# A minibinder for a Kluyveromyces DNA methyltransferase

The target was the methylated-DNA--protein-cysteine methyltransferase of Kluyveromyces, a repair protein that removes alkyl groups from damaged DNA. Its site combined helical surface with neighboring loops, which faced three strands of a 66-residue minibinder.

Target sequence: MSHLLVYDFMEHDLANVLIVVKPSTKSLVFVSLSGTKPKLLGDAKKFVSKVNSLSKNKGSIYTLKNKSILKSDDVAWLEQLSFDFLQILAGGIDSQTNIKCEYLLGTEFQKKVWETTKTIKAGATISYQQLAVLLGNPKAVRAIGSALAKNNIAVVIPCHRIIGSKGKLTGFRWGIELKESLLRQEQAI

Starting binder: MQEVIAVTFKGRRYILALHYDEDGNIYKVVIFHADDDDKPVSREEAEKVFEEHFGQPLPPDYEQFR

Predicted structure:
């Protein structure tokens, strides 16, 4: 079964962005930040390649195309999703945004971490230990950190809102400076 | 359904993890200090924070965590 994925580039003061969506389910599946267009697209191609390597036994293959192939209804939907994404990136409206996420990679534990992280609103931060408590697994701090590092849907799954003990900014796939900028725009620090 | 928010009460920031039932009522909450992840929020303190913010009593299933 063939599944279409579509990518689009966006520019923002904090970061250049590439998103990947799945039009058939109207879902966001991948985000890459901070890089040149070739770097961001390379990240998306690696993601799709990994998805395909794991889905081969299910008879599924994912193809990645530029947004230019979309028809009018899908274009309008993607424009609205892209607008909503940029509002979230600016520290704005995630409590009022309904961007649907679909996880094409990840274990059931990792997906639970990401879904719980998605519930953290702009202006809030929690520690890795506190996230472990909310997950009902207070001993799983290392596994939680690993899951957050593998978040493929940055910003909408707000792993930048998970911080170290005593407010230390640790680990962020796109750099500590961007993590700090996101949190300051959200008024969380 | 879960939601995690920050609130301010008497100059201090707290993190509230809210659990909603299907009718939209909050049936469980976990409360942390935003600025000190080692210090637990007692039931007495949680009652004050929750009642001030929501205008309703703290859910009976409050669990105190670090």
């Amino acid at each position: 079964m063939s599944h279409l994925l579509v990518y689009d580039f966006m520019e923002h003061d904090l970061a250049n962005v590439l998103i990947v969506v799945k039009p058939s389910t109207k879902s966001l599946v991948f985000v890459s930040l901070s890089g040149t267009k070739p770097k961001l697209l390379g990240d998306a191609k690696k993601f799709v390649s990994k998805v395909n390597s794991l889905s081969k036994n299910k008879g599924s293959i994912y193809t990645l195309k530029n947004k230019s192939i979309l028809k009018s209804d899908d274009v309008a939907w993607l424009e609205q999703l892209s607008f909503d994404f940029l509002q979230i990136l600016a520290g704005g409206i995630d409590s009022q945004t309904n961007i649907k996420c679909e996880y094409l990679l990840g274990t059931e534990f990792q997906k639970k971490v990401w879904e719980t992280t998605k519930t953290i609103k702009a202006g809030a931060t929690i520690s890795y230990q506190q996230l472990a408590v909310l997950l009902g697994n207070p001993k799983a701090v290392r596994a939680i950190g690993s899951a957050l590092a593998k978040n493929n849907i940055a910003v909408v799954i707000p792993c930048h809102r998970i911080i170290g003990s005593k407010g230390k900014l640790t680990g962020f796939r796109w750099g500590i400076e961007l993590k700090e900028s996101l949190l300051r725009q959200e008024q969380a620090i | 359904m879960q939601e995690v928010i920050a609130v301010t009460f008497k100059g201090r920031r707290y993190i509230l993890a809210l659990h909603y039932d299907e009718d939209g009522n909050i049936y469980k909450v976990v409360i942390f200090h935003a600025d000190d992840d080692d210090k637990p929020v007692s039931r007495e303190e949680a009652e004050k924070v929750f009642e001030e913010h929501f205008g309703q009593p703290l859910p009976p299933d409050y669990e105190q965590f670090r």

All structures and changes in binding described here were computed, not measured. Each variant was built on the best design so far, the baseline, and compared with it. Mutations always refer to the binder.

## The first strand and its neighbors

The first variant combined V4→L and F65→M. V4 had paired its backbone with target T119 and K121 and rested on T119 and I120, while F65 lay against target V133. The pair was computed to be strongly unfavorable. No reliable binding geometry emerged, so neither mutation could be singled out.

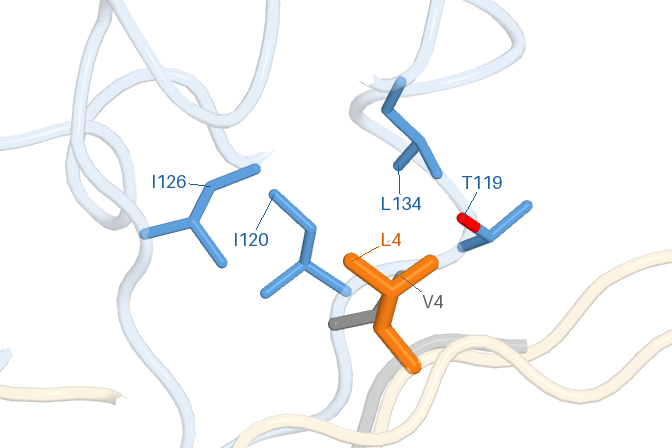
V4→L beside target T119, I120, I126 and L134, with the old side chain gray, the new one orange and target residues blue. Dashes in these pictures mark polar contacts in a single prediction; the text counts only contacts that most of the models share.

V4→I revisited that position, together with H33→Y, where histidine had only grazed target Q130. This variant came out ahead in the prediction and became the baseline. I4 kept the backbone pairing and contacted target I120, I126 and L134, while the Y33 backbone hydrogen-bonded to Q130. Isoleucine probably filled the hydrophobic patch better while keeping valine's strand-friendly β-branching, though Y33 may have contributed.

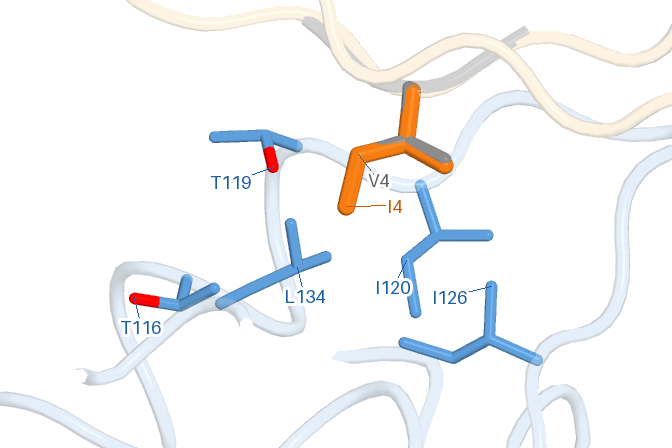
V4→I among target T119, I120, I126 and L134.

Next came I4→A, shortening the side chain on that patch, and R13→H, replacing a second-strand arginine bonded to the backbone of target G123. Together they were expected to hurt badly. The binder had no dependable placement, plausibly because alanine left the patch bare, histidine fell short of G123, or both.

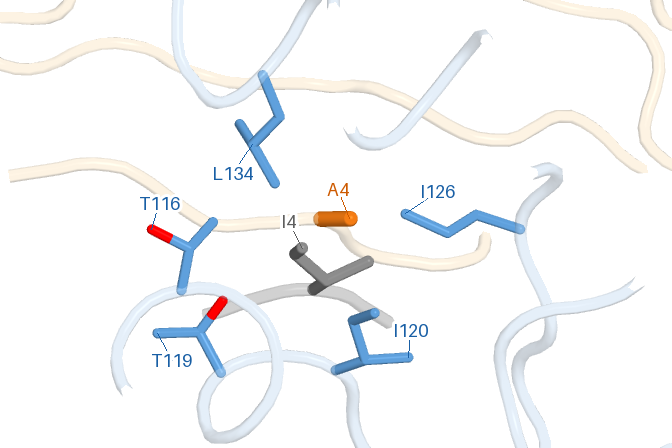
I4→A near target I120, I126 and L134.

I4→L and R13→Q probed the same contacts. They fell far behind in the prediction, again without a trustworthy pose. Leucine matches isoleucine in size but branches farther out, so shape may have mattered, although it was never tested alone.

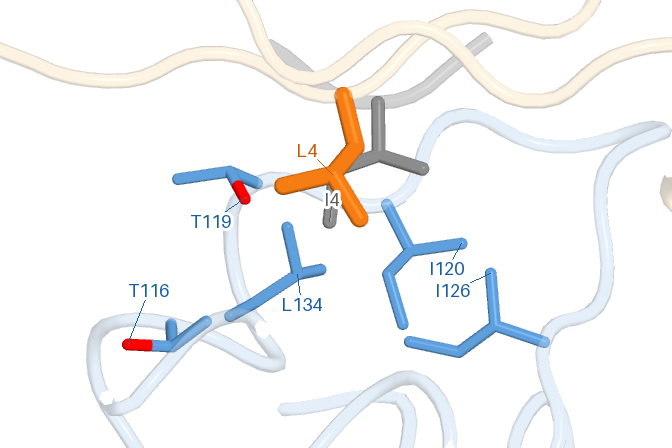
I4→L near target I120, I126 and L134.

## The third strand and the loops

D37→Q replaced an aspartate hydrogen-bonded to target S127 and S165, and F65→L changed the ring on V133. Predicted binding was essentially unchanged, and the baseline stayed. Q37 bonded to the backbone of target T125 and S127, and L65 touched Q130 and V133, but binder I4 and V30 lost hold of target L134. Gains and losses may have cancelled.

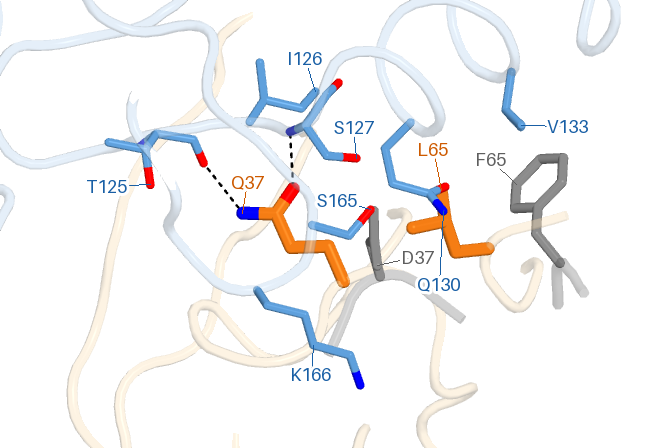
D37→Q and F65→L with target T125, S127, Q130, V133 and S165.

Another variant joined Q2→L, D35→Q and D36→N. Q2 had hydrogen-bonded to target T119, D35 had brushed target K166, and D36 had formed a salt bridge with that lysine. The set was computed to be favorable and was carried forward. L2 leaned on T119, Q35 reached target G167 and bonded to the A188 backbone, and N36 just skimmed Q130. Glutamine's reach may have offset the lost bridge, but the credit could not be divided.

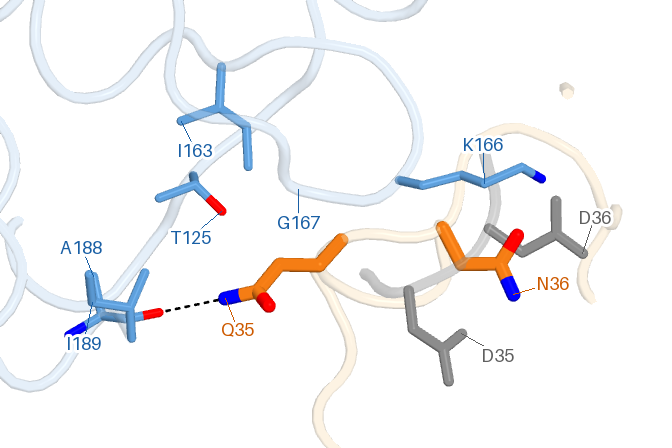
D35→Q and D36→N near target K166, G167 and A188.

N25→R altered a loop residue with no stable target contact, while D38→E lengthened an acid salt-bridged to target K166. These were expected to help, and both entered the baseline. R25 remained uninvolved, whereas E38 kept the bridge and also lay against the lysine, perhaps thanks to its extra methylene. The backbone of binder R66 gained a bond to target Q130.

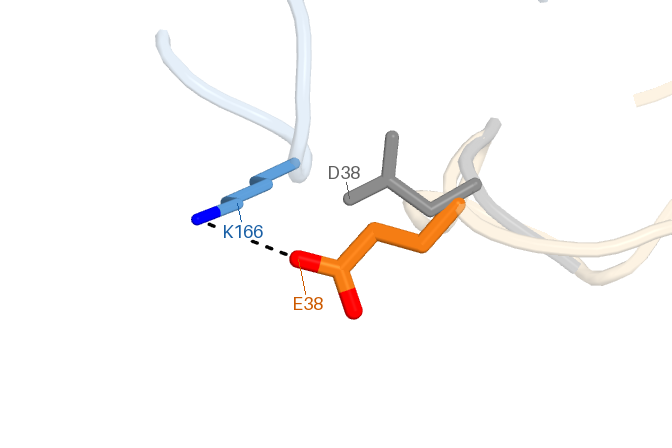
D38→E beside target K166.

## The flanks of the sheet

A6→M enlarged a residue resting on target A124, and F65→M replaced the ring on V133. The prediction put this variant far behind. M6 still touched A124, but M65 left the target and binder R13 lost its bond to G123. Crowding at position 6 was one possible cause, and the lost V133 contact another.

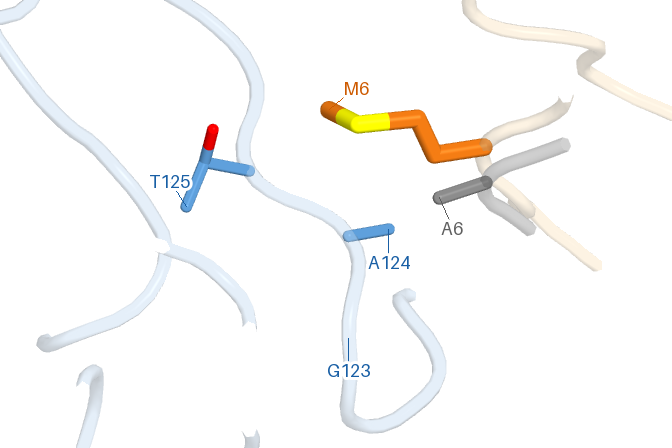
A6→M beside target G123, A124 and T125.

L2→M and F65→Y changed the residues on target T119 and V133, respectively. The computed effect was about neutral, so neither was kept. M2 shifted to target T116 and Y65 stayed on V133, suggesting some latitude at both positions.

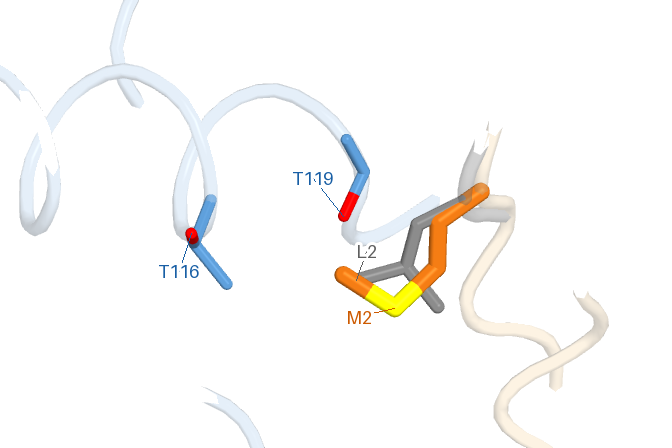
L2→M near target T116 and T119.

D37→E lengthened the residue bonded to target S127 and S165, and E38→K reversed the charge facing K166. This was computed to be very unfavorable. E37 merely grazed Q130, K38 made no lasting contact, and binder Q35 lost target A188. Repulsion between the lysines, together with the lost serine bonds, offered a likely explanation.

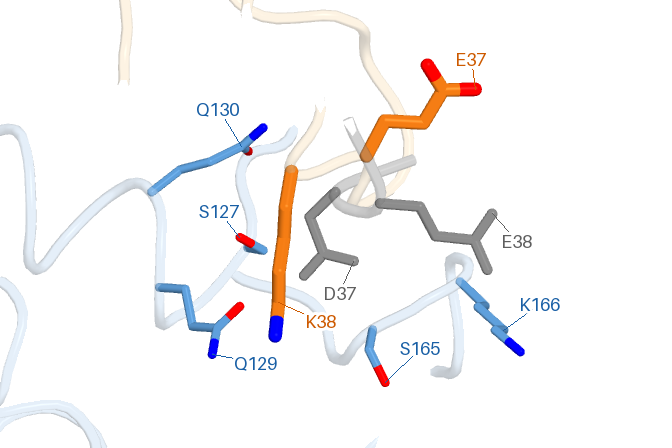
D37→E and E38→K near target S127, Q130, S165 and K166.

D37→N removed the charge beside those serines, while F65→I put a branched side chain in place of the ring on V133. The combination was expected to hurt considerably. I65 held on to V133, but N37 disengaged, and binder Q35 and E38 lost target A188 and K166. Since neutral glutamine had been tolerated at 37, the local hydrogen-bond geometry probably mattered more than charge alone.

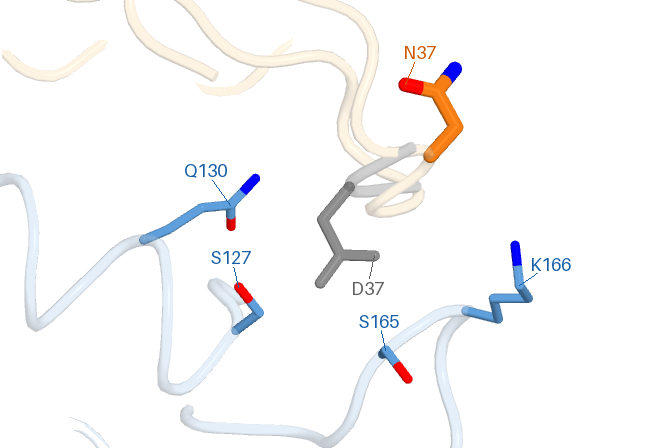
D37→N near target S127, Q130, S165 and K166.

L2→A trimmed the contact with target T119, and F32→Y added a hydroxyl to a ring lying on target Q130 and L134. This pair came out well behind in the prediction. A2 scarcely reached T119, Y32 kept only Q130, and binder A17 and V30 also lost L134. Thinner hydrophobic coverage at both spots may have been responsible.

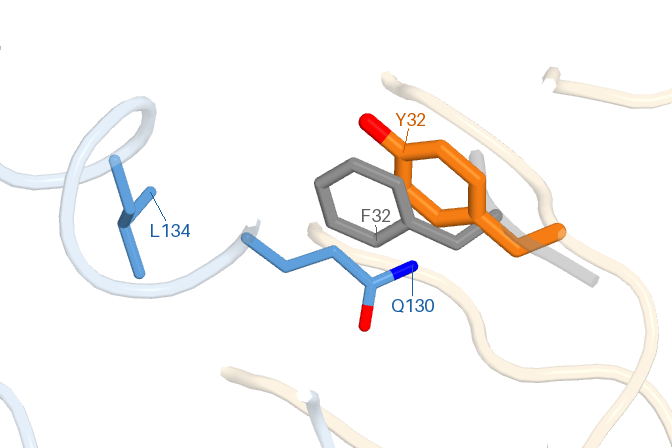
F32→Y beside target Q130 and L134.

V30→P changed a loop residue on target L134, and I31→G removed a side chain with no persistent target contact. The variant was computed to be favorable and became the baseline. P30 stayed on L134, with G31 just brushing it. Binder Y33 and the D37 backbone engaged Q130, and N36 met K166, while F32 lost its contacts and D37 its bond to S165. Proline's rigidity and glycine's freedom may have reseated the third strand.

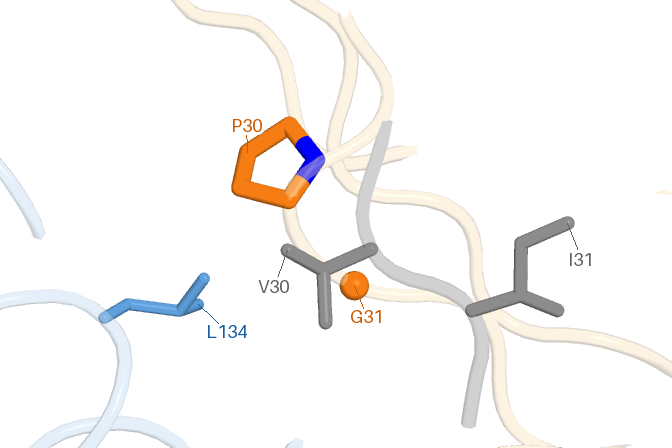
V30→P and I31→G beside target L134.

Q56→E and Q64→E added negative charge at loop positions that had not engaged the target. They were expected to make little difference and were not retained. Neither glutamate found a steady partner, which presumably explained the tie.

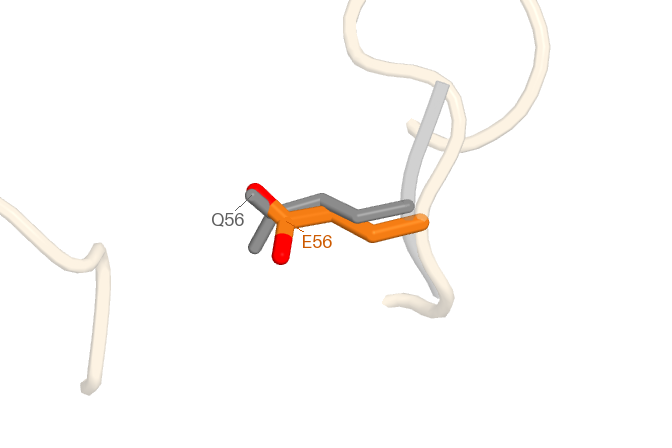
Q56→E, with no target residue close enough to be drawn.

## The target loop from K121 to A124

A6→M, R13→H and I15→Y came together. A6 and I15 had rested on target A124, and R13 now bonded to the backbone of both G123 and Q187. The trio was computed to be highly unfavorable. M6 and Y15 kept A124, and Y15 added target T125, but H13 made no stable contact. The added bulk apparently could not replace arginine's bonds, and may itself have crowded the loop.

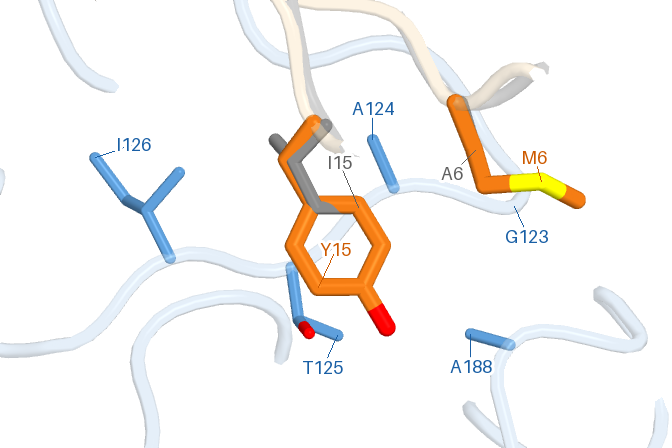
I15→Y and A6→M near target G123, A124 and T125.

A6→N and R13→Y again changed the alanine on A124 and the arginine spanning G123 and Q187. The prediction left them far behind. N6 bonded to the G123 backbone, but Y13 disengaged and the binder's E38 backbone lost target Q130. A short amide seemed a poor substitute for arginine's long reach.

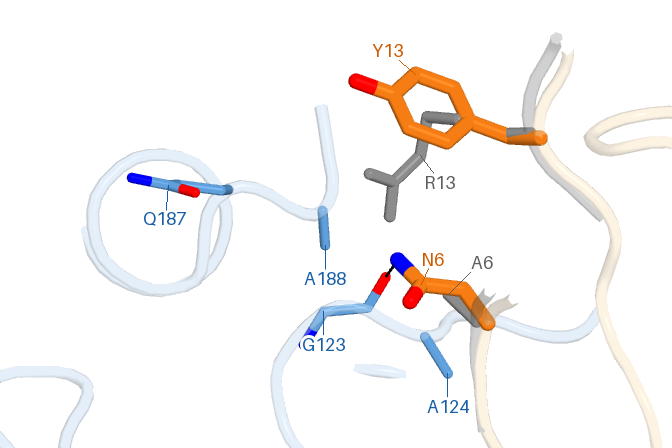
A6→N and R13→Y near target G123, A124 and Q187.

E3→L replaced an acid lying against target K121, alongside D37→N, where the aspartate now held Q130 only through its backbone. These were expected to hurt. Both contacts survived, though binder E38 traded its backbone bond to Q130 for side-by-side contact with S127 and Q130. The contacts did not clearly explain the decline, but weaker attraction to K121 may have contributed.

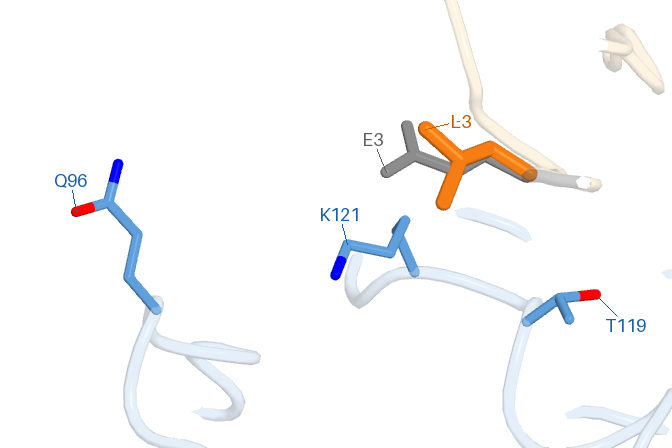
E3→L near target T119 and K121.

## What the target wants

The best design carried Q2→L, V4→I, N25→R, V30→P, I31→G, H33→Y, D35→Q, D36→N and D38→E. It came out far ahead of the start in the prediction, with a confidently modelled interface.

Final binder: MLEIIAVTFKGRRYILALHYDEDGRIYKVPGFYAQNDEKPVSREEAEKVFEEHFGQPLPPDYEQFR

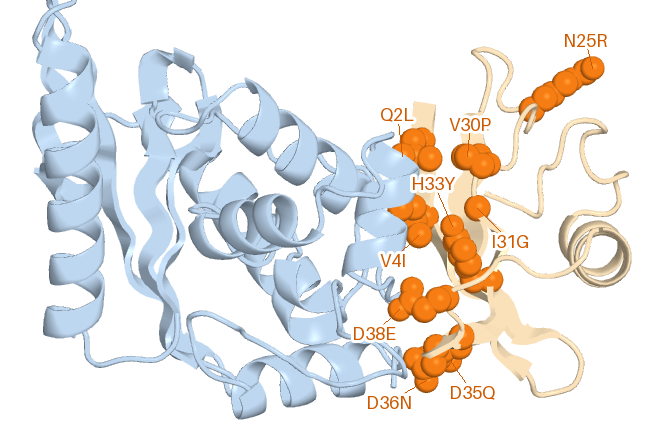
The final complex, with the target pale blue, the binder pale orange and side chains that differ from the start as orange spheres.

The predictions favored a first strand paired with target T119 and K121, with isoleucine at binder position 4 over I120, I126 and L134. Around it, they favored a sizable hydrophobic residue at 2, glutamate at 3, a small residue at 6, and arginine at 13 reaching the target backbone. Binder A17 and P30, followed by G31, covered L134.

Along the third strand, the preferred arrangement had Y33 on target Q130, Q35 reaching A188, N36 against K166, and acids at 37 and 38, although glutamine at 37 was tolerated. In the final model E38 bonded to S127 and Q130, so its earlier salt bridge appeared dispensable.

The predictions argued against leucine or alanine at 4, alanine at 2, larger residues at 6, any tested replacement of R13, tyrosine at 32, asparagine or glutamate at 37, lysine at 38, and methionine or isoleucine at 65. Because every variant carried several mutations, these preferences rested on combinations and remained inferences for any single position.